The binder, a nanobody, covers a patch of helix, strand and loop on a bacterial DUF3892 domain-containing protein, where leucines lie among acidic and basic side chains.

Target sequence: MVSEVGGVFMRYITQIHLEGGALHEHIARLRWKEGNVVGEASCEELVHWVKSGGDARVETRPTDVRIEVIDARPPYLRTKANGVLTDNLLELPRF

Starting nanobody: QVQLVESGGGMVQPGGSLRLSCAASGFTFRNSIMSWVRRAPGKGPEWVSVILPKGKSTSYADSVEGRFTISRDNAKNTLYLQMNSLKPEDTALYYCARHELGKEGDKEYWGQGTQVTVSS

Predicted complex (target, then binder):
């Protein structure tokens, strides 16, 4: 019973809101799109969603990069490509 | 061993300019997020600016945006901070910081700092 987003529907993170600094741990809110639907969530909400199996990505070339949770205190989000953590979230437009 | 050596600080009148440099060694500079952090007398550390590894994406604290410019030269392993229109409240010890990425969070490495004093 997986009625939520998983590998079937993907949220593409399109913008970030930083608070208190400009590192990944300072991403407080994120905006996303899923098909024609747009949304906004706190970092905590999106962390929970990704930990529950949600598929979040940043659209880039040649392929999208997947978002993973960094197990810090508190947890935060990073992109990862080919097994290496990357900075694609911090490259996104701000709101 | 990570080494970060800041330079370029000094005394300057309000409205003046300074350019800080940070020579980096002991790590792959071009892959690291770098930042400037400052500590004013009697206050805790305050982030100033962050620059991503490629040098195109930058962010600034509200208090310095429009006046300070962070940049990097990946060929020379050097981080810069151009400070214009300096104000007395910019007086602080300025640190170069390297952020090492890890699965359990980032580690921060700081240099010794370079003093900037803005006074009439």
């Amino acid at each position: 019973m997986v009625s939520e987003v998983g590998g079937v529907f993907m949220r593409y993170i399109t913008q970030i809101h930083l608070e208190g600094g400009a590192l990944h741990e300072h991403i407080a809110r994120l905006r996303w799109k899923e098909g024609n639907v747009v949304g906004e969530a706190s970092c905590e909400e999106l962390v929970h969603w990704v930990k529950s199996g949600g598929d979040a990505r940043v659209e880039t070339r040649p392929t999208d990069v997947r978002i993973e949770v960094i197990d810090a205190r508190p947890p935060y989000l990073r992109t990862k490509a080919n097994g290496v953590l990357t900075d694609n979230l911090l490259e996104l437009p701000r709101f | 061993q990570v080494q970060l050596v800041e330079s370029g600080g000094g005394m300057v009148q309000p409205g003046g300019s300074l350019r800080l440099s940070c020579a980096a060694s002991g790590f792959t500079f071009r892959n690291s997020i770098m930042s400037w952090v400052r500590r004013a007398p009697g206050k805790g550390p305050e982030w100033v600016s962050v620059i991503l590894p490629k040098g195109k994406s930058t962010s600034y604290a509200d208090s310095v945006e429009g006046r300070f410019t962070i940049s990097r030269d990946n060929a020379k392993n050097t981080l810069y901070l151009q400070m214009n229109s300096l104000k007395p409240e910019d007086t602080a010890l300025y640190y170069c910081a390297r952020h090492e990425l890890g699965k359990e969070g980032d580690k921060e490495y700081w240099g010794q700092g370079t003093q900037v004093t803005v006074s009439s």

Numbering runs sequentially along each chain, rather than by an antibody scheme. Every gain, loss and tie described here, like every structure, is computed rather than measured. Each step alters the parent, meaning the best design so far.

## Step 1: Position 50

What does Val50Phe do in the binder's CDR2?

Prediction: It underperforms in silico. Val50 rests against target Ala22 and Leu23, whereas the variant cannot be placed reliably, perhaps because the ring is too bulky.

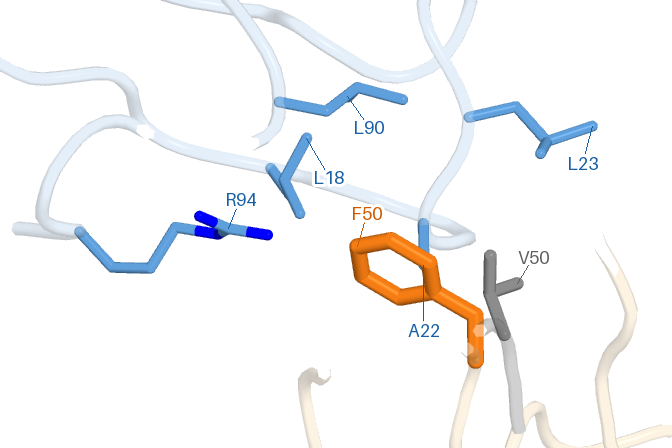
Val50Phe near target Ala22, Leu23 and Leu90, with the old side chain gray, the new one orange and target residues blue. Each close-up shows one of several predicted models, with close polar atoms joined by dashes; the text counts only contacts that most of the models share.

## Step 2: Position 103

How does Lys103Glu, a charge reversal in CDR3, fare?

Prediction: Predicted affinity is higher, and the swap is kept. The backbone hydrogen bond to target Asp71 persists, and a new salt bridge to target Lys80 apparently outweighs having the target's acidic Glu68 nearby.

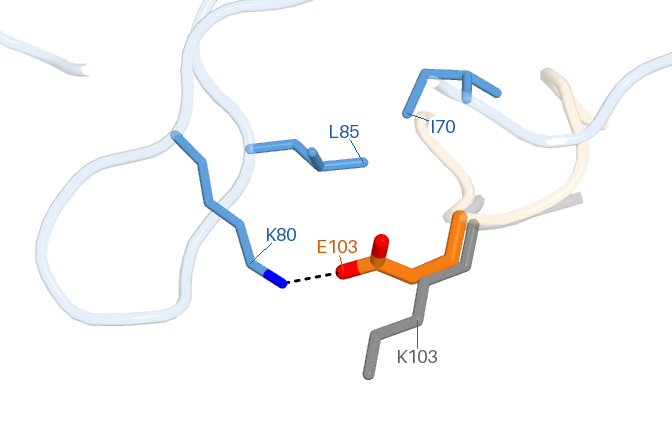
Lys103Glu beside target Ile70, Lys80 and Leu85.

## Step 3: Position 54

Does Lys54Tyr in CDR2 matter?

Prediction: The computed effect is neutral, so the parent stays. Neither residue touches the target steadily, and a salt bridge appearing between binder Lys56 and target Glu91 brings no net benefit.

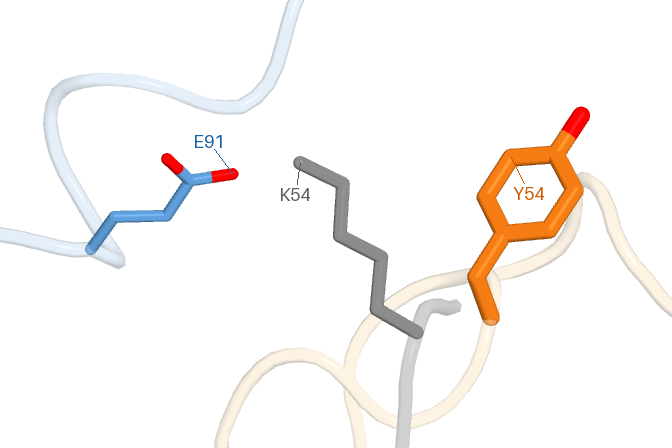
Lys54Tyr with target Glu91.

## Step 4: Position 105

What follows from Gly105Arg in CDR3?

Prediction: The modelled interface deteriorates sharply. Glycine grazes target Ile70, Ala72 and Tyr76; with arginine, no dependable complex emerges. The loop may need glycine's small size or flexibility.

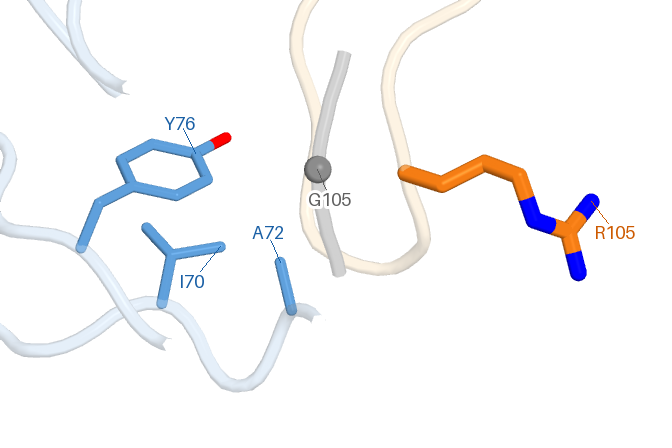
Gly105Arg beside target Ile70, Ala72 and Tyr76.

## Step 5: Position 50 again

What about Val50Thr, similar in shape but polar?

Prediction: It is computed to be strongly unfavorable. Valine's fit against target Ala22 and Leu23 gives way to an uncertain binding mode. With step 1, this suggests a site suited to a compact, nonpolar side chain.

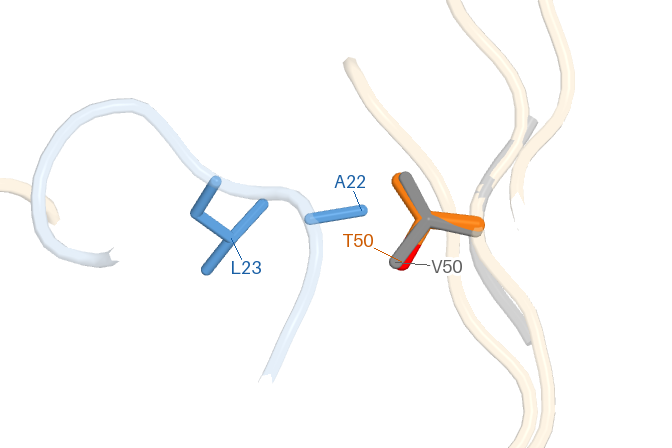
Val50Thr beside target Ala22 and Leu23.

## Step 6: Position 102

How does CDR3 respond to Gly102Thr?

Prediction: Predicted affinity is about the same, and glycine stays. Both residues brush target Ile70 and Leu85, and threonine adds only a faint touch on target Tyr76.

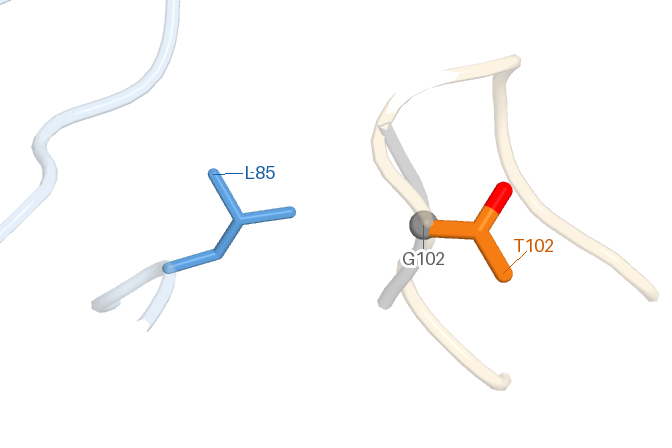
Gly102Thr near target Leu85.

## Step 7: Position 101

What does Leu101Met do in CDR3?

Prediction: The variant outperforms the parent in silico and replaces it. Both side chains lie against target Arg78 and Leu85, while binder Glu104 now approaches the like-charged target Asp71. These contacts do not explain the gain.

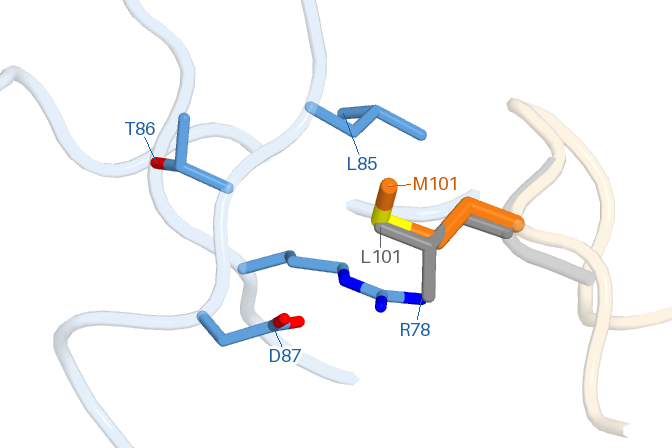
Leu101Met beside target Arg78, Leu85 and Asp87.

## Step 8: Positions 52, 53 and 106

What if Leu52Asn and Pro53Arg in CDR2 accompany Asp106Tyr in CDR3?

Prediction: Predicted affinity is far lower, with no trustworthy placement. In the parent, Leu52 meets target Leu90 and Glu91, Pro53 meets target Asp87, and Asp106 forms a salt bridge with target Arg78. Disturbing any of these could be responsible.

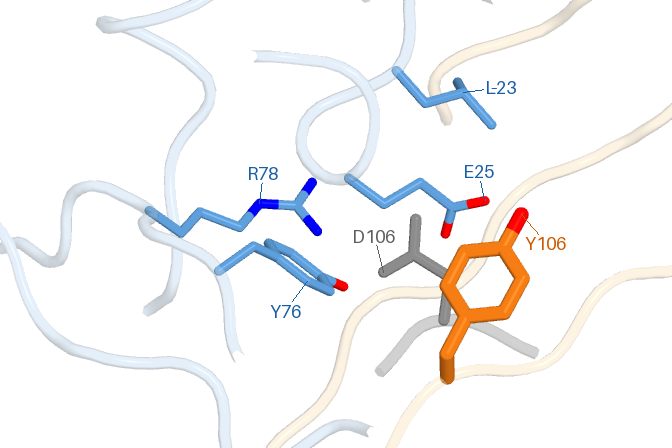
Asp106Tyr laid onto the parent's pose, near target Glu25, Tyr76 and Arg78.

## Step 9: Positions 52, 103 and 104

How do Leu52Pro, Glu103Leu and Glu104Tyr fare together?

Prediction: They underperform badly in silico, leaving the binding geometry unresolved. The swaps remove the charge near target Asp71, but also the leucine against target Leu90 and the partner of target Lys80. Their effects cannot be separated.

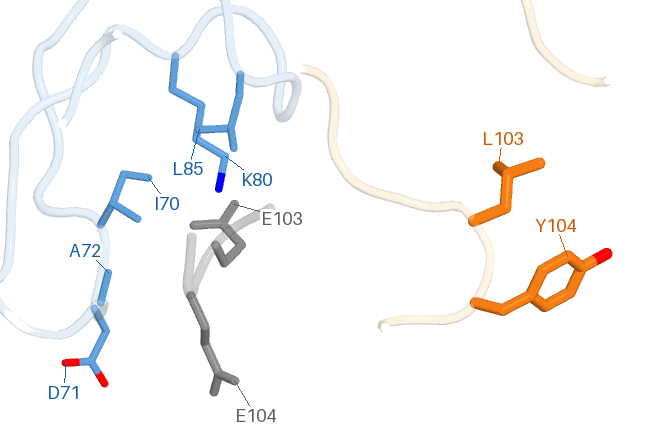
Glu103Leu and Glu104Tyr laid onto the parent's pose, near target Asp71, Lys80 and Leu85.

## Step 10: Position 99

What happens with His99Leu in CDR3?

Prediction: The swap is computed to be highly unfavorable. Histidine leans on target Leu23, and the variant finds no convincing orientation. Hydrophobicity alone seems insufficient; the ring's shape or polarity may matter.

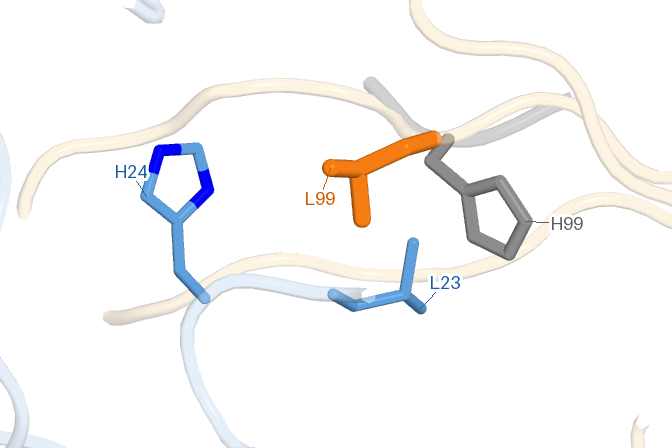
His99Leu beside target Leu23 and His24.

## Step 11: Positions 32, 101 and 102

What comes of combining Ser32Asp in CDR1 with Met101Glu and Gly102Thr?

Prediction: The modelled interface improves greatly, and all three carry forward. Glu101 still lies along target Arg78 and adds a salt bridge to it, plus a hydrogen bond to target His24, though it leaves target Leu85 and nears target Glu25. Binder Asp106 loses its own bridge to that arginine, and binder Glu104 no longer sits close to target Asp71. Position 32 still lacks steady contact, and 102 remains peripheral. This step alone cannot assign credit.

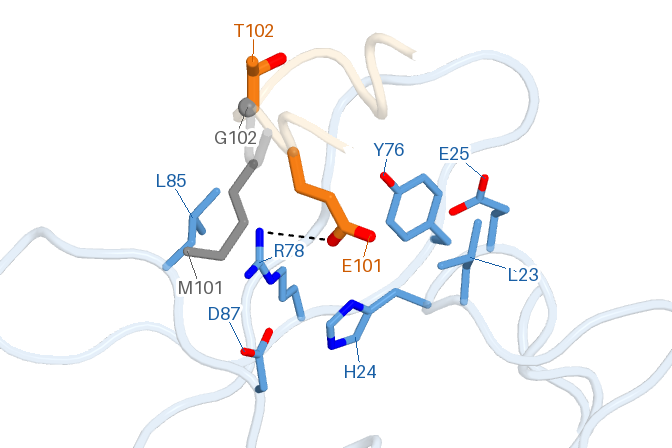
Met101Glu and Gly102Thr near target His24, Glu25, Arg78 and Leu85.

## Step 12: Positions 101 to 103

Do Glu101Asp, Thr102Val and Glu103Gln, all chemically modest, make a difference?

Prediction: Expected affinity is much lower. The shorter Asp101 keeps the bridge to target Arg78 but loses the bond to target His24. Neutral Gln103 retains its backbone bond without the bridge to target Lys80, and Val102 skims only target Ile70. The lost polar contacts plausibly outweigh the reduced charge repulsion.

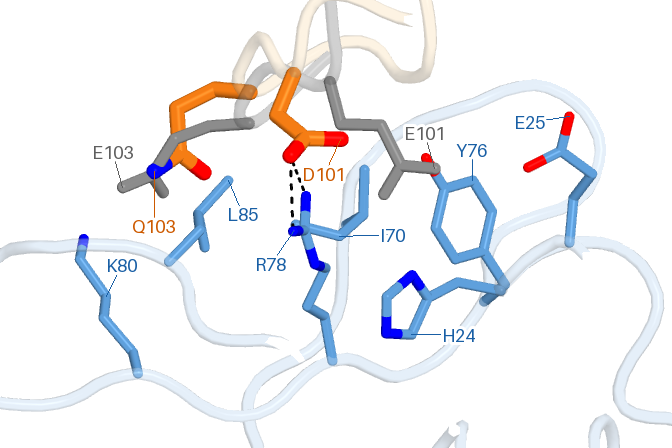
Glu101Asp and Glu103Gln near target His24, Arg78 and Lys80.

## Step 13: Position 101 again

What does reverting Glu101Met alone do?

Prediction: It underperforms in silico. Methionine regains target Leu85 but forfeits the hydrogen bond to target His24 and the salt bridge to target Arg78, which pairs with binder Asp106 again. This supports a share for Glu101 in the gain at step 11.

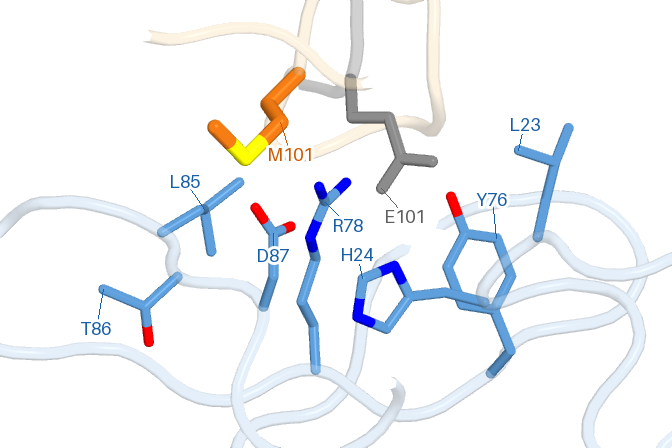
Glu101Met beside target His24, Arg78 and Leu85.

## Step 14: Position 53

How does CDR2 take Pro53Leu?

Prediction: The modelled interface deteriorates severely. Proline sits snugly against target Asp87, which leucine only grazes. Proline's rigid ring may also hold the loop in shape.

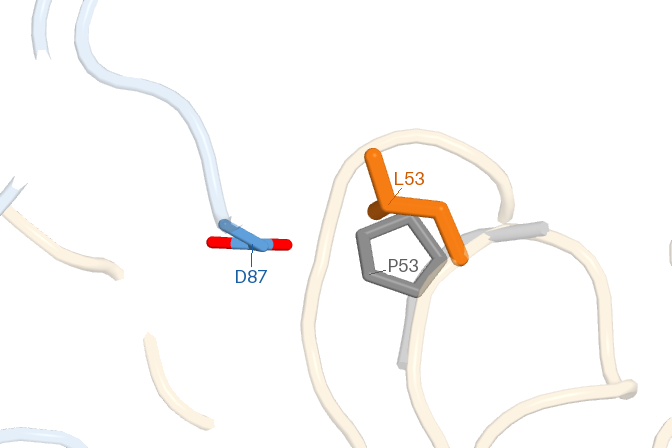
Pro53Leu beside target Asp87.

## Step 15: Position 102 again

And the reversion Thr102Gly?

Prediction: The two designs roughly tie in silico, so threonine stays. Glycine keeps light contact with target Ile70 and Leu85 and brushes target Arg78, while binder Glu103 settles against that leucine. As in step 6, the choice seems to matter little.

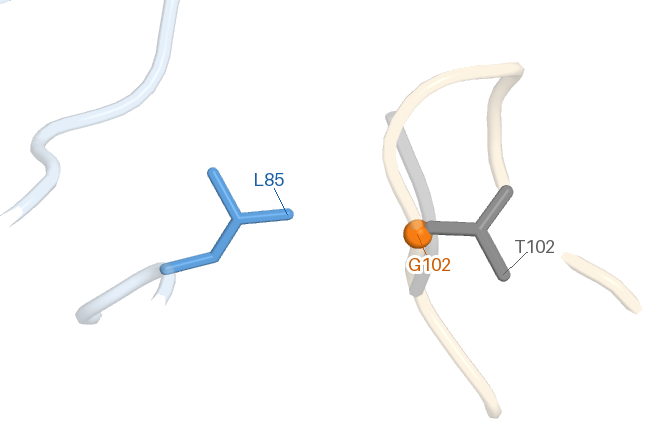
Thr102Gly near target Leu85.

## Step 16: Positions 52, 59 and 108

What results from Leu52Lys and Ser59Gln in CDR2 with Glu108Arg in CDR3?

Prediction: The set is computed to be very unfavorable, with no reliable arrangement on the target. Arginine might relieve the repulsion between binder Glu108 and target Glu25. However, the other swaps replace the leucine against target Leu90 and Glu91 and the serine hydrogen-bonded to target Arg94, so no single cause can be identified.

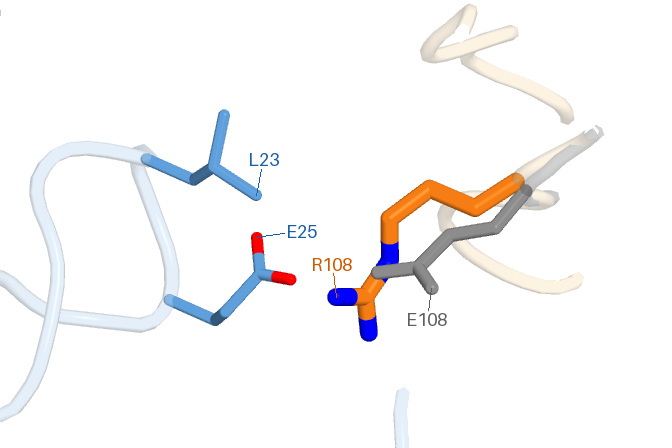
Glu108Arg laid onto the parent's pose, near target Leu23 and Glu25.

## The resulting design

The best design comes from step 11 and far outperforms the start in silico. It carries Ser32Asp, Leu101Glu, Gly102Thr and Lys103Glu, and its interface is predicted with confidence.

Final nanobody: QVQLVESGGGMVQPGGSLRLSCAASGFTFRNDIMSWVRRAPGKGPEWVSVILPKGKSTSYADSVEGRFTISRDNAKNTLYLQMNSLKPEDTALYYCARHEETEEGDKEYWGQGTQVTVSS

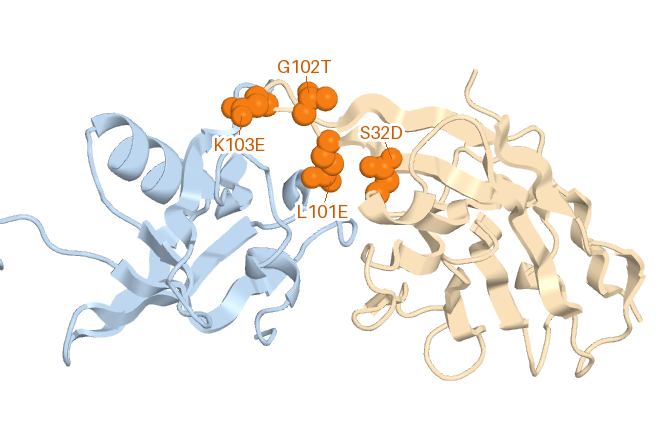
The final complex, with the target pale blue, the binder pale orange and side chains that differ from the start as orange spheres.

## What this target wants

The predictions favor glutamates at binder positions 101 and 103, the first reaching target His24 and Arg78, the second pairing with target Lys80 while its backbone bonds to target Asp71. They also favor compact, nonpolar Val50 and the His99 ring against target Leu23, Pro53 against target Asp87, and glycine at binder position 105.

Binder Leu52 on target Leu90 and Glu91 looks worth keeping, though it changes only alongside other swaps. Binder Ile33, Trp47 and Ser59 also contact the target but, like Asp32, are never tested alone. Binder positions 54 and 102 tolerate the alternatives tried.

In the binder, the predictions argue against phenylalanine or threonine at 50, leucine at 53 or 99, arginine at 105, and giving up the polar contacts of Glu101 and Glu103.